# Minibinder design review: a Xylariales AA1-like domain-containing protein

The target was an AA1-like domain-containing protein from Xylariales.

Target sequence: MSPIVRPILALAFVNFGISAPLEPCGKLPSWTLRHLNITTRDEVGSTGTAGFEFTYNLTNQTESITCPLHSNYRCTITGTQTDNSTVIEIQIGLGMLYLSVIQALNCGDNGSTTFVGSSEVNVDCDTVRFGAQTCTADSATLQGVADV

Starting binder sequence: QSLIEQLLRHFRHLLLGVESEDAKELNKRFREYVKKNKVYDSDKFSDEEKEKAEKKLKEFLRQLIEIKKKE

This is the structural model for those sequences.
Amino acid sequence: MSPIVRPILALAFVNFGISAPLEPCGKLPSWTLRHLNITTRDEVGSTGTAGFEFTYNLTNQTESITCPLHSNYRCTITGTQTDNSTVIEIQIGLGMLYLSVIQALNCGDNGSTTFVGSSEVNVDCDTVRFGAQTCTADSATLQGVADV
Amino acid sequence: QSLIEQLLRHFRHLLLGVESEDAKELNKRFREYVKKNKVYDSDKFSDEEKEKAEKKLKEFLRQLIEIKKKE
């Protein structure tokens, strides 16, 4: 066993010590949001949060996300703790939840490839006290398409 | 739901809330392409026509994603 192989093996330990590698480009990514709870503090949806569990289905990694609302029941996460290339966008309108996910994956020799998924999900919304609203959905799974 | 239908939906969803002039121009070109090539009738496309449309729609998505990265 040459000394060169031993340093390479040690670097491989560092790479495997955090998470399993993604399997990009030979298999389409998908994502699941669970226990989605969106709470507004006003009637126009400009303040409040969306909370959910977010799973990267290719690697079975799960992260809890809190997404602050900015305007019109919309929030955007640019870069998650698990993957800084992931963008998640949520918007609610007329009893529907509009979800999108963009993720860049490394496809080996072809470099980074971007995948997008989106879904429309019915939400159950109740007005809590003083005009605030809570909207929930149990789960939504988005299939990645478009190696863009 | 076909891949073409999914790509059309993804473009419309990603366009929500985007107000830049670049996105408006891209949407105009997207709508003209979809109308001119009758993309809503894609269930009648040959395999070659489907592949060509899918490639073009992915290009529109790529451009929209780049515009959103600037915002």

Every structure and binding outcome here came from computational prediction, and none was measured.

## G17E

Binder G17, in the loop after helix 1, hydrogen-bonded through its backbone to target R74. With glutamate there, predicted binding fell far behind that of the starting design, the current lead at this point. No reliable pose emerged, and glycine stayed. Although glutamate could in principle pair with arginine, the loop may have needed glycine's small size or unusual backbone freedom.

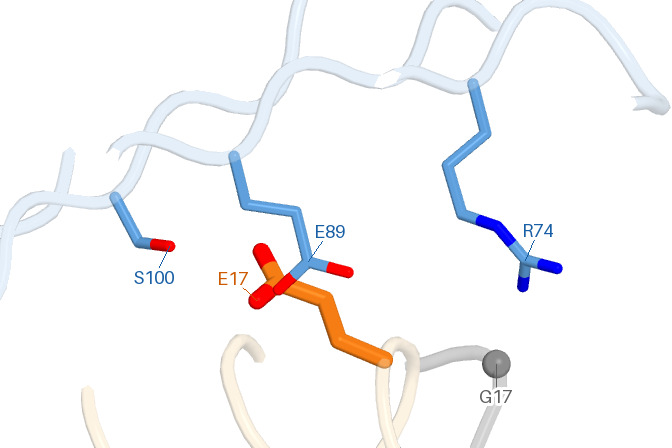
G17E laid onto the earlier design's pose near target R74, E89 and S100, with the old side chain gray, the new one orange and target residues blue. Throughout, dashed lines are the polar contacts of just the one model drawn; the discussion ignores those that don't recur across predictions.

## L14A

Binder L14, in helix 1, packed against target strand residues I102 and V116. Modelled binding strength for the alanine mutant seemed far lower than for the current lead. The complex could not be placed with confidence, and leucine was retained. A methyl group was probably too short to cover this hydrophobic patch.

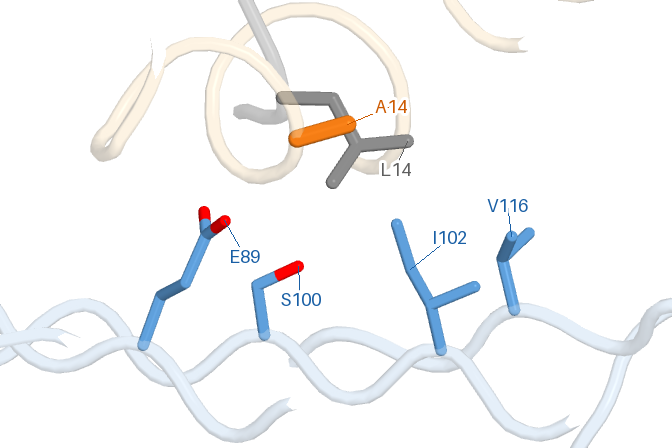
L14A beside target E89, S100, I102 and V116.

## R62L

Binder R62, in helix 3, lay against the target's terminal V148 and hydrogen-bonded to its backbone. Leucine at this position sent predicted binding sharply down from the current lead. The mutant had no dependable pose and was dropped. Leucine could offer a nonpolar surface to valine, but its side chain could not donate a hydrogen bond, which may have been the important loss.

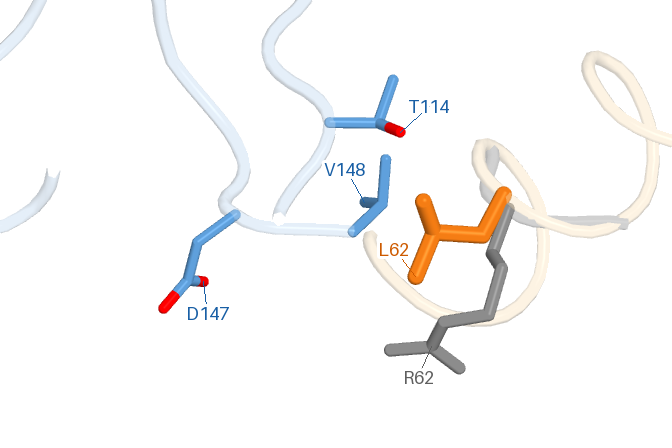
R62L laid onto the earlier design's pose near target T114, D147 and V148.

## R62M

The same arginine, with its packing and hydrogen bond to target V148, was replaced by methionine. In brief, the predicted result was much worse than the current lead. Again the pose was uncertain, and R62 stayed. Since neither a branched nor a long, flexible hydrophobic side chain substituted for it, arginine's charged tip probably mattered at the target's acidic end.

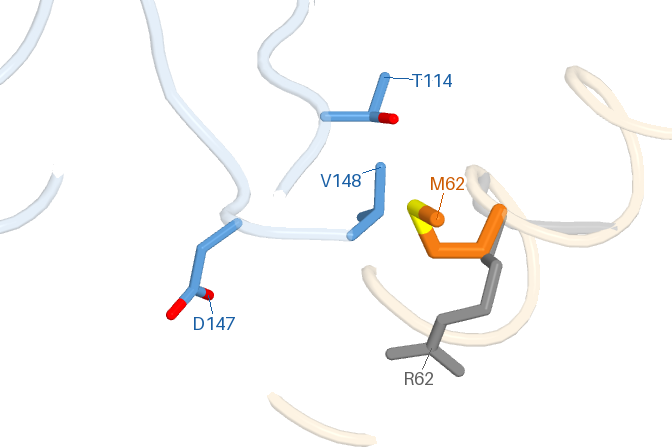
R62M laid onto the earlier design's pose near target T114, D147 and V148.

## H10I

Binder H10, in helix 1, packed against target V116, G117, S118 and V145, and hydrogen-bonded to both the backbone and side chain of S118. Predicted binding by the isoleucine mutant far surpassed that of the current lead, and it became the new lead.

In a shifted pose, I10 kept the packing on V116, G117 and V145 but gave up S118, while binder I65 lost contact with target T114. A site made of valines and a glycine probably suited a branched hydrocarbon better than a polar ring, enough to outweigh the lost hydrogen bonds.

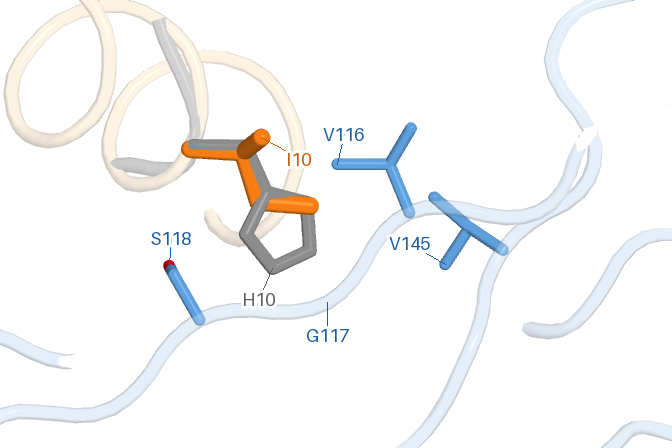
H10I beside target V116, G117, S118 and V145, with the old binder laid onto the new pose.

## Q6L

Binder Q6, in helix 1, only grazed target V145. With leucine in its place, computed binding strength appeared far below that of the current lead, which now carried H10I. No trustworthy pose was found, and the replacement was discarded. The faint original contact did not explain so large a drop, though this position may have favored a polar side chain.

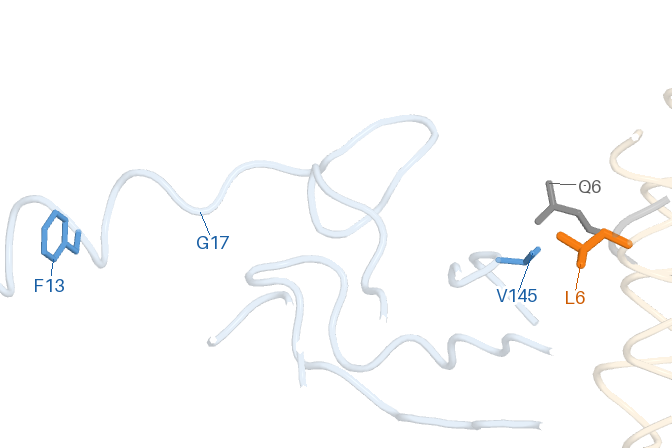
Q6L near target F13, G17 and V145.

## K58M

In the current lead, binder K58 in helix 3 hydrogen-bonded to the backbone of target A146. Changing it to methionine took predicted binding steeply down, so lysine remained.

M58 merely brushed target A146, D147 and V148. The pose moved, binder R62 gained a salt bridge with target D147, and binder H13 lost its packing on target S119. Methionine had much of lysine's reach but no amino group, so the missing hydrogen bond was a likely cause, one the new salt bridge did not offset.

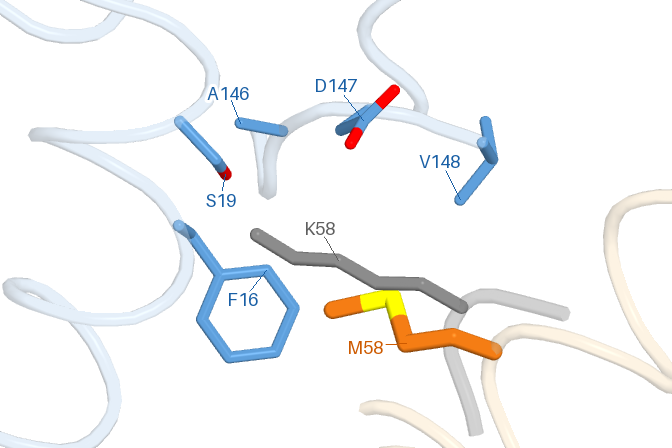
K58M near target F16, S19, A146, D147 and V148.

## I65M

Binder I65, in helix 3, by now made only light contact with target I102 and V116. The computed verdict on methionine was simple: far worse than the current lead. The mutant yielded no convincing pose and was set aside. Both side chains were hydrophobic, so isoleucine's compact, branched shape may have mattered, either against the target or within the binder.

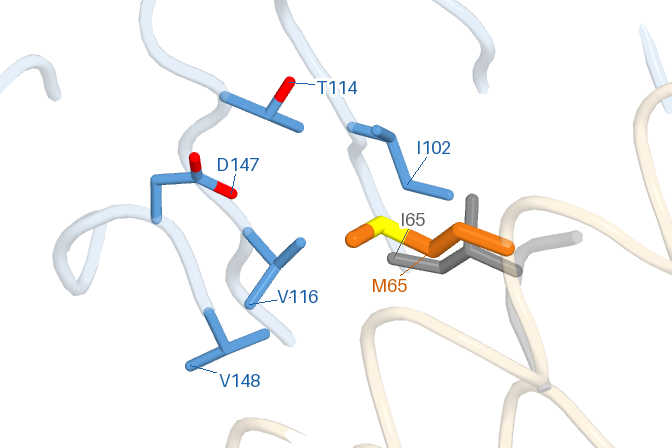
I65M near target I102, T114, V116, D147 and V148.

## Q6F

Binder Q6, with its marginal contact to target V145, was next replaced by phenylalanine. Binding by this mutant was predicted to trail the current lead by a wide margin, and glutamine was kept.

F6 did pack against V145, but the pose shifted. Taken with Q6L, this suggested that a large hydrophobic side chain here disturbed how helix 1 sat on the target, even when it gained a contact of its own.

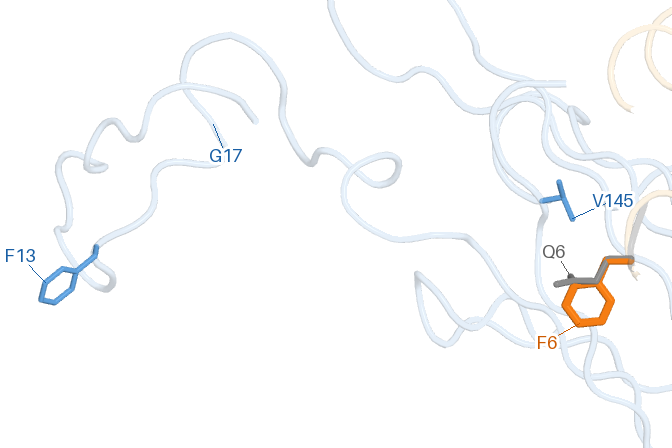
Q6F near target F13, G17 and V145.

## A53M

Binder A53, in helix 3, had no persistent contact with the target. Predicted binding strength for the methionine mutant seemed about level with the current lead, which stayed in place. The pose shifted, but M53 found no lasting contact either. The position apparently had room for a longer side chain without offering it anything useful to bind.

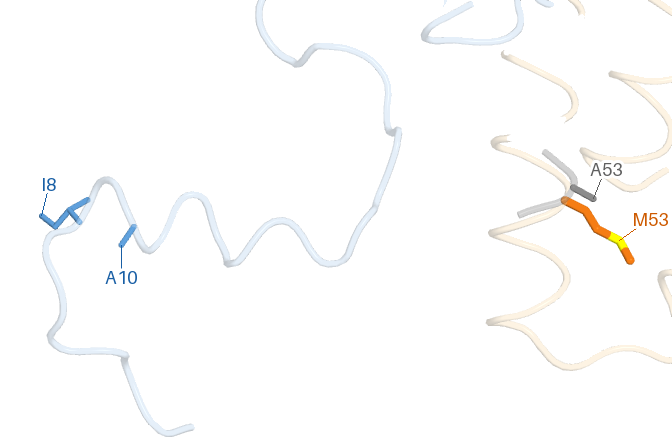
A53M with target I8 and A10 nearby.

## E51Y

Binder E51, also in helix 3, made no steady contact with the target. Tyrosine there moved predicted binding up from the current lead, and the replacement was carried forward alongside H10I.

Y51 had no consistent target contact of its own. The pose shifted, however, and binder Q6 now packed against target V145. The benefit may have come indirectly, from a change in how the helices sat, but the contacts did not establish a cause.

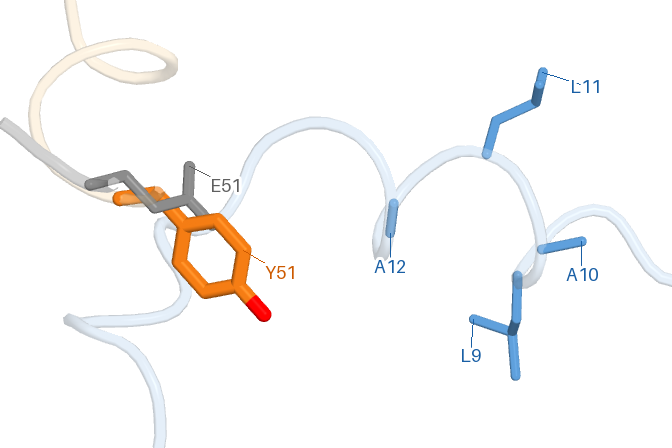
E51Y with target L9, A10, L11 and A12 nearby.

## L15A

Binder L15, at the end of helix 1, had no stable contact with the target. In a word, the prediction for alanine was neutral, and the current lead kept its leucine. A15 likewise stayed clear of the target. The contrast with the earlier L14A mutant suggested that shortening a leucine was costly where it covered target surface, yet tolerable just one position away.

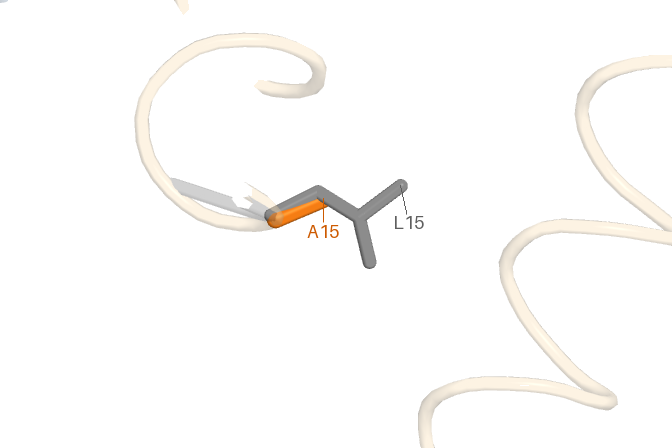
L15A, with no target residue close enough to be drawn.

## R9Q

Binder R9, in helix 1, hydrogen-bonded to the backbone of target S118. Modelled binding by the glutamine mutant surpassed that of the current lead, so R9Q joined H10I and E51Y.

Q9 made the same backbone hydrogen bond, showing that the modelled contact did not require a positive charge. A shorter, neutral side chain may have supplied it with less loss of flexibility, although the unchanged contacts left the gain unexplained.

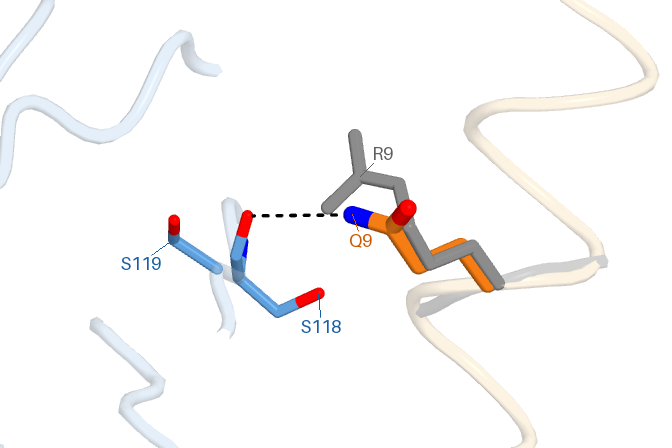
R9Q beside target S118 and S119.

## L61F

Binder L61, in helix 3, packed against target V148. With phenylalanine there, expected binding strength was far lower than for the current lead, and leucine stayed.

F61 reached target V116 as well as V148, and binder L14 and L16 gained packing on target S100 and Q91, respectively. However, binder Q9, K58 and R62 lost their hydrogen bonds to the backbone of target S118, A146 and D147, respectively. The larger ring probably pushed these polar groups out of alignment, at a cost the extra packing could not repay.

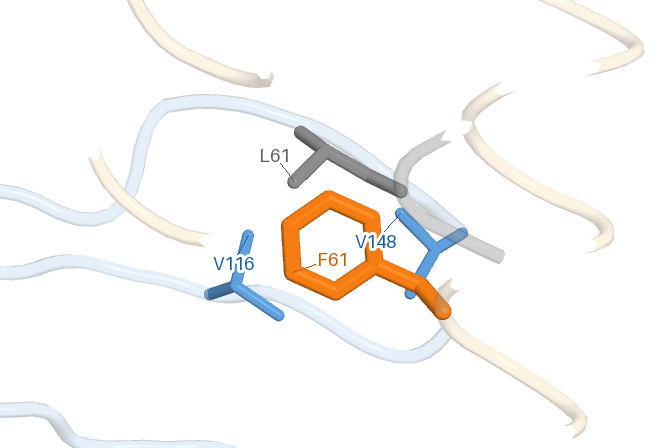
L61F beside target V116 and V148.

## Q9L

Binder Q9, the hydrogen-bond partner of the target S118 backbone, was changed to leucine. Predicted binding went down relative to the current lead, and the mutant was not kept.

L9 only skimmed target S118 and E120. Arginine and glutamine had both formed the hydrogen bond, whereas leucine's side chain could not. This polar stretch of strand therefore seemed to prefer a hydrogen-bonding partner to a hydrocarbon.

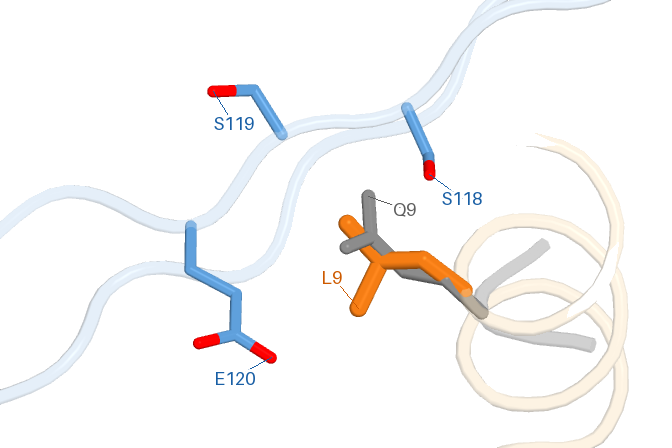
Q9L beside target S118, S119 and E120.

## L7Q

Binder L7, in helix 1, packed against target V145. The prediction for glutamine came down to one word, worse, and the current lead was unchanged.

Q7 made no sustained target contact. Binder L14 gained packing on target V116, but binder K58 lost its hydrogen bond to target A146 and binder R62 its packing on target V148. A polar amide probably covered V145 poorly, loosening the binder's hold on the whole terminal segment.

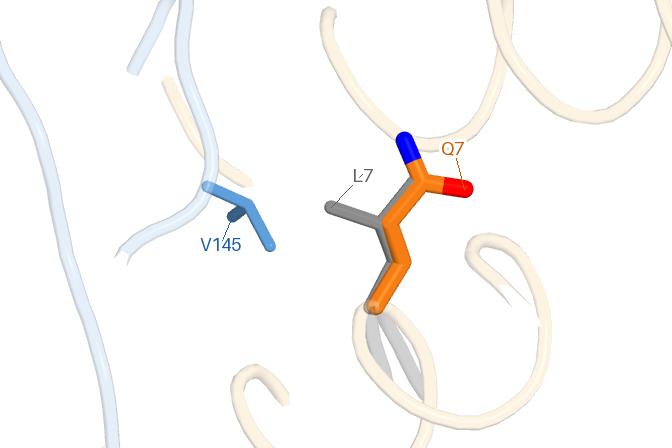
L7Q beside target V145.

## The final design and what the target favored

The best design combined H10I, E51Y and R9Q. It was predicted to bind far better than the starting design, and its interface was modelled with confidence.

Final binder sequence: QSLIEQLLQIFRHLLLGVESEDAKELNKRFREYVKKNKVYDSDKFSDEEKYKAEKKLKEFLRQLIEIKKKE

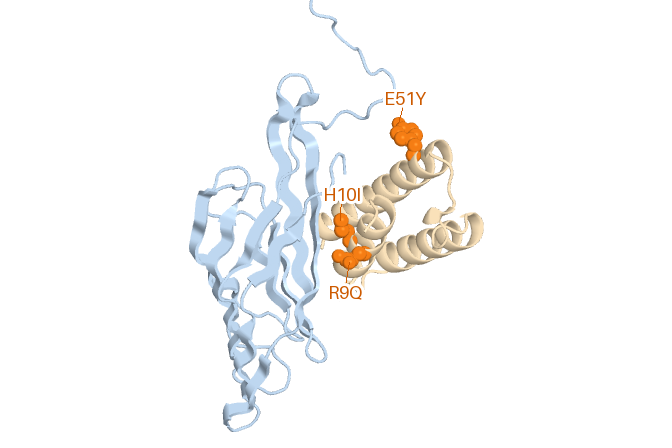
The final complex, with the target pale blue, the binder pale orange and side chains that differ from the start shown as orange spheres.

The predictions favored aliphatic side chains over target V116, G117 and V145, with isoleucine at binder position 10 and leucine at position 7. Binder L61 and I65 covered target V148, and I65 also met I102. Binder L14 mattered in the starting design, though it was not a steady contact in the final one. Tyrosine was preferred to glutamate at binder position 51, for unclear reasons.

Around this packing, the predictions favored hydrogen-bond donors facing the target backbone: binder Q9 at S118, K58 at A146 and R62 at D147. Glycine was preferred at binder position 17, where the backbone met target R74. Binder H13 engaged target Y98 and S118 through E120, binder L16 lay on Y98, binder L3 on V145, and binder K68 formed a salt bridge with target E89, although those binder positions were never varied.

The changes to avoid, on these predictions, were hydrophobic replacements at binder positions 6, 9, 58 and 62, glutamine at 7, alanine at 14, glutamate at 17, phenylalanine at 61 and methionine at 65. Overall, the models favored closely fitted aliphatic packing that left the surrounding backbone hydrogen bonds in place.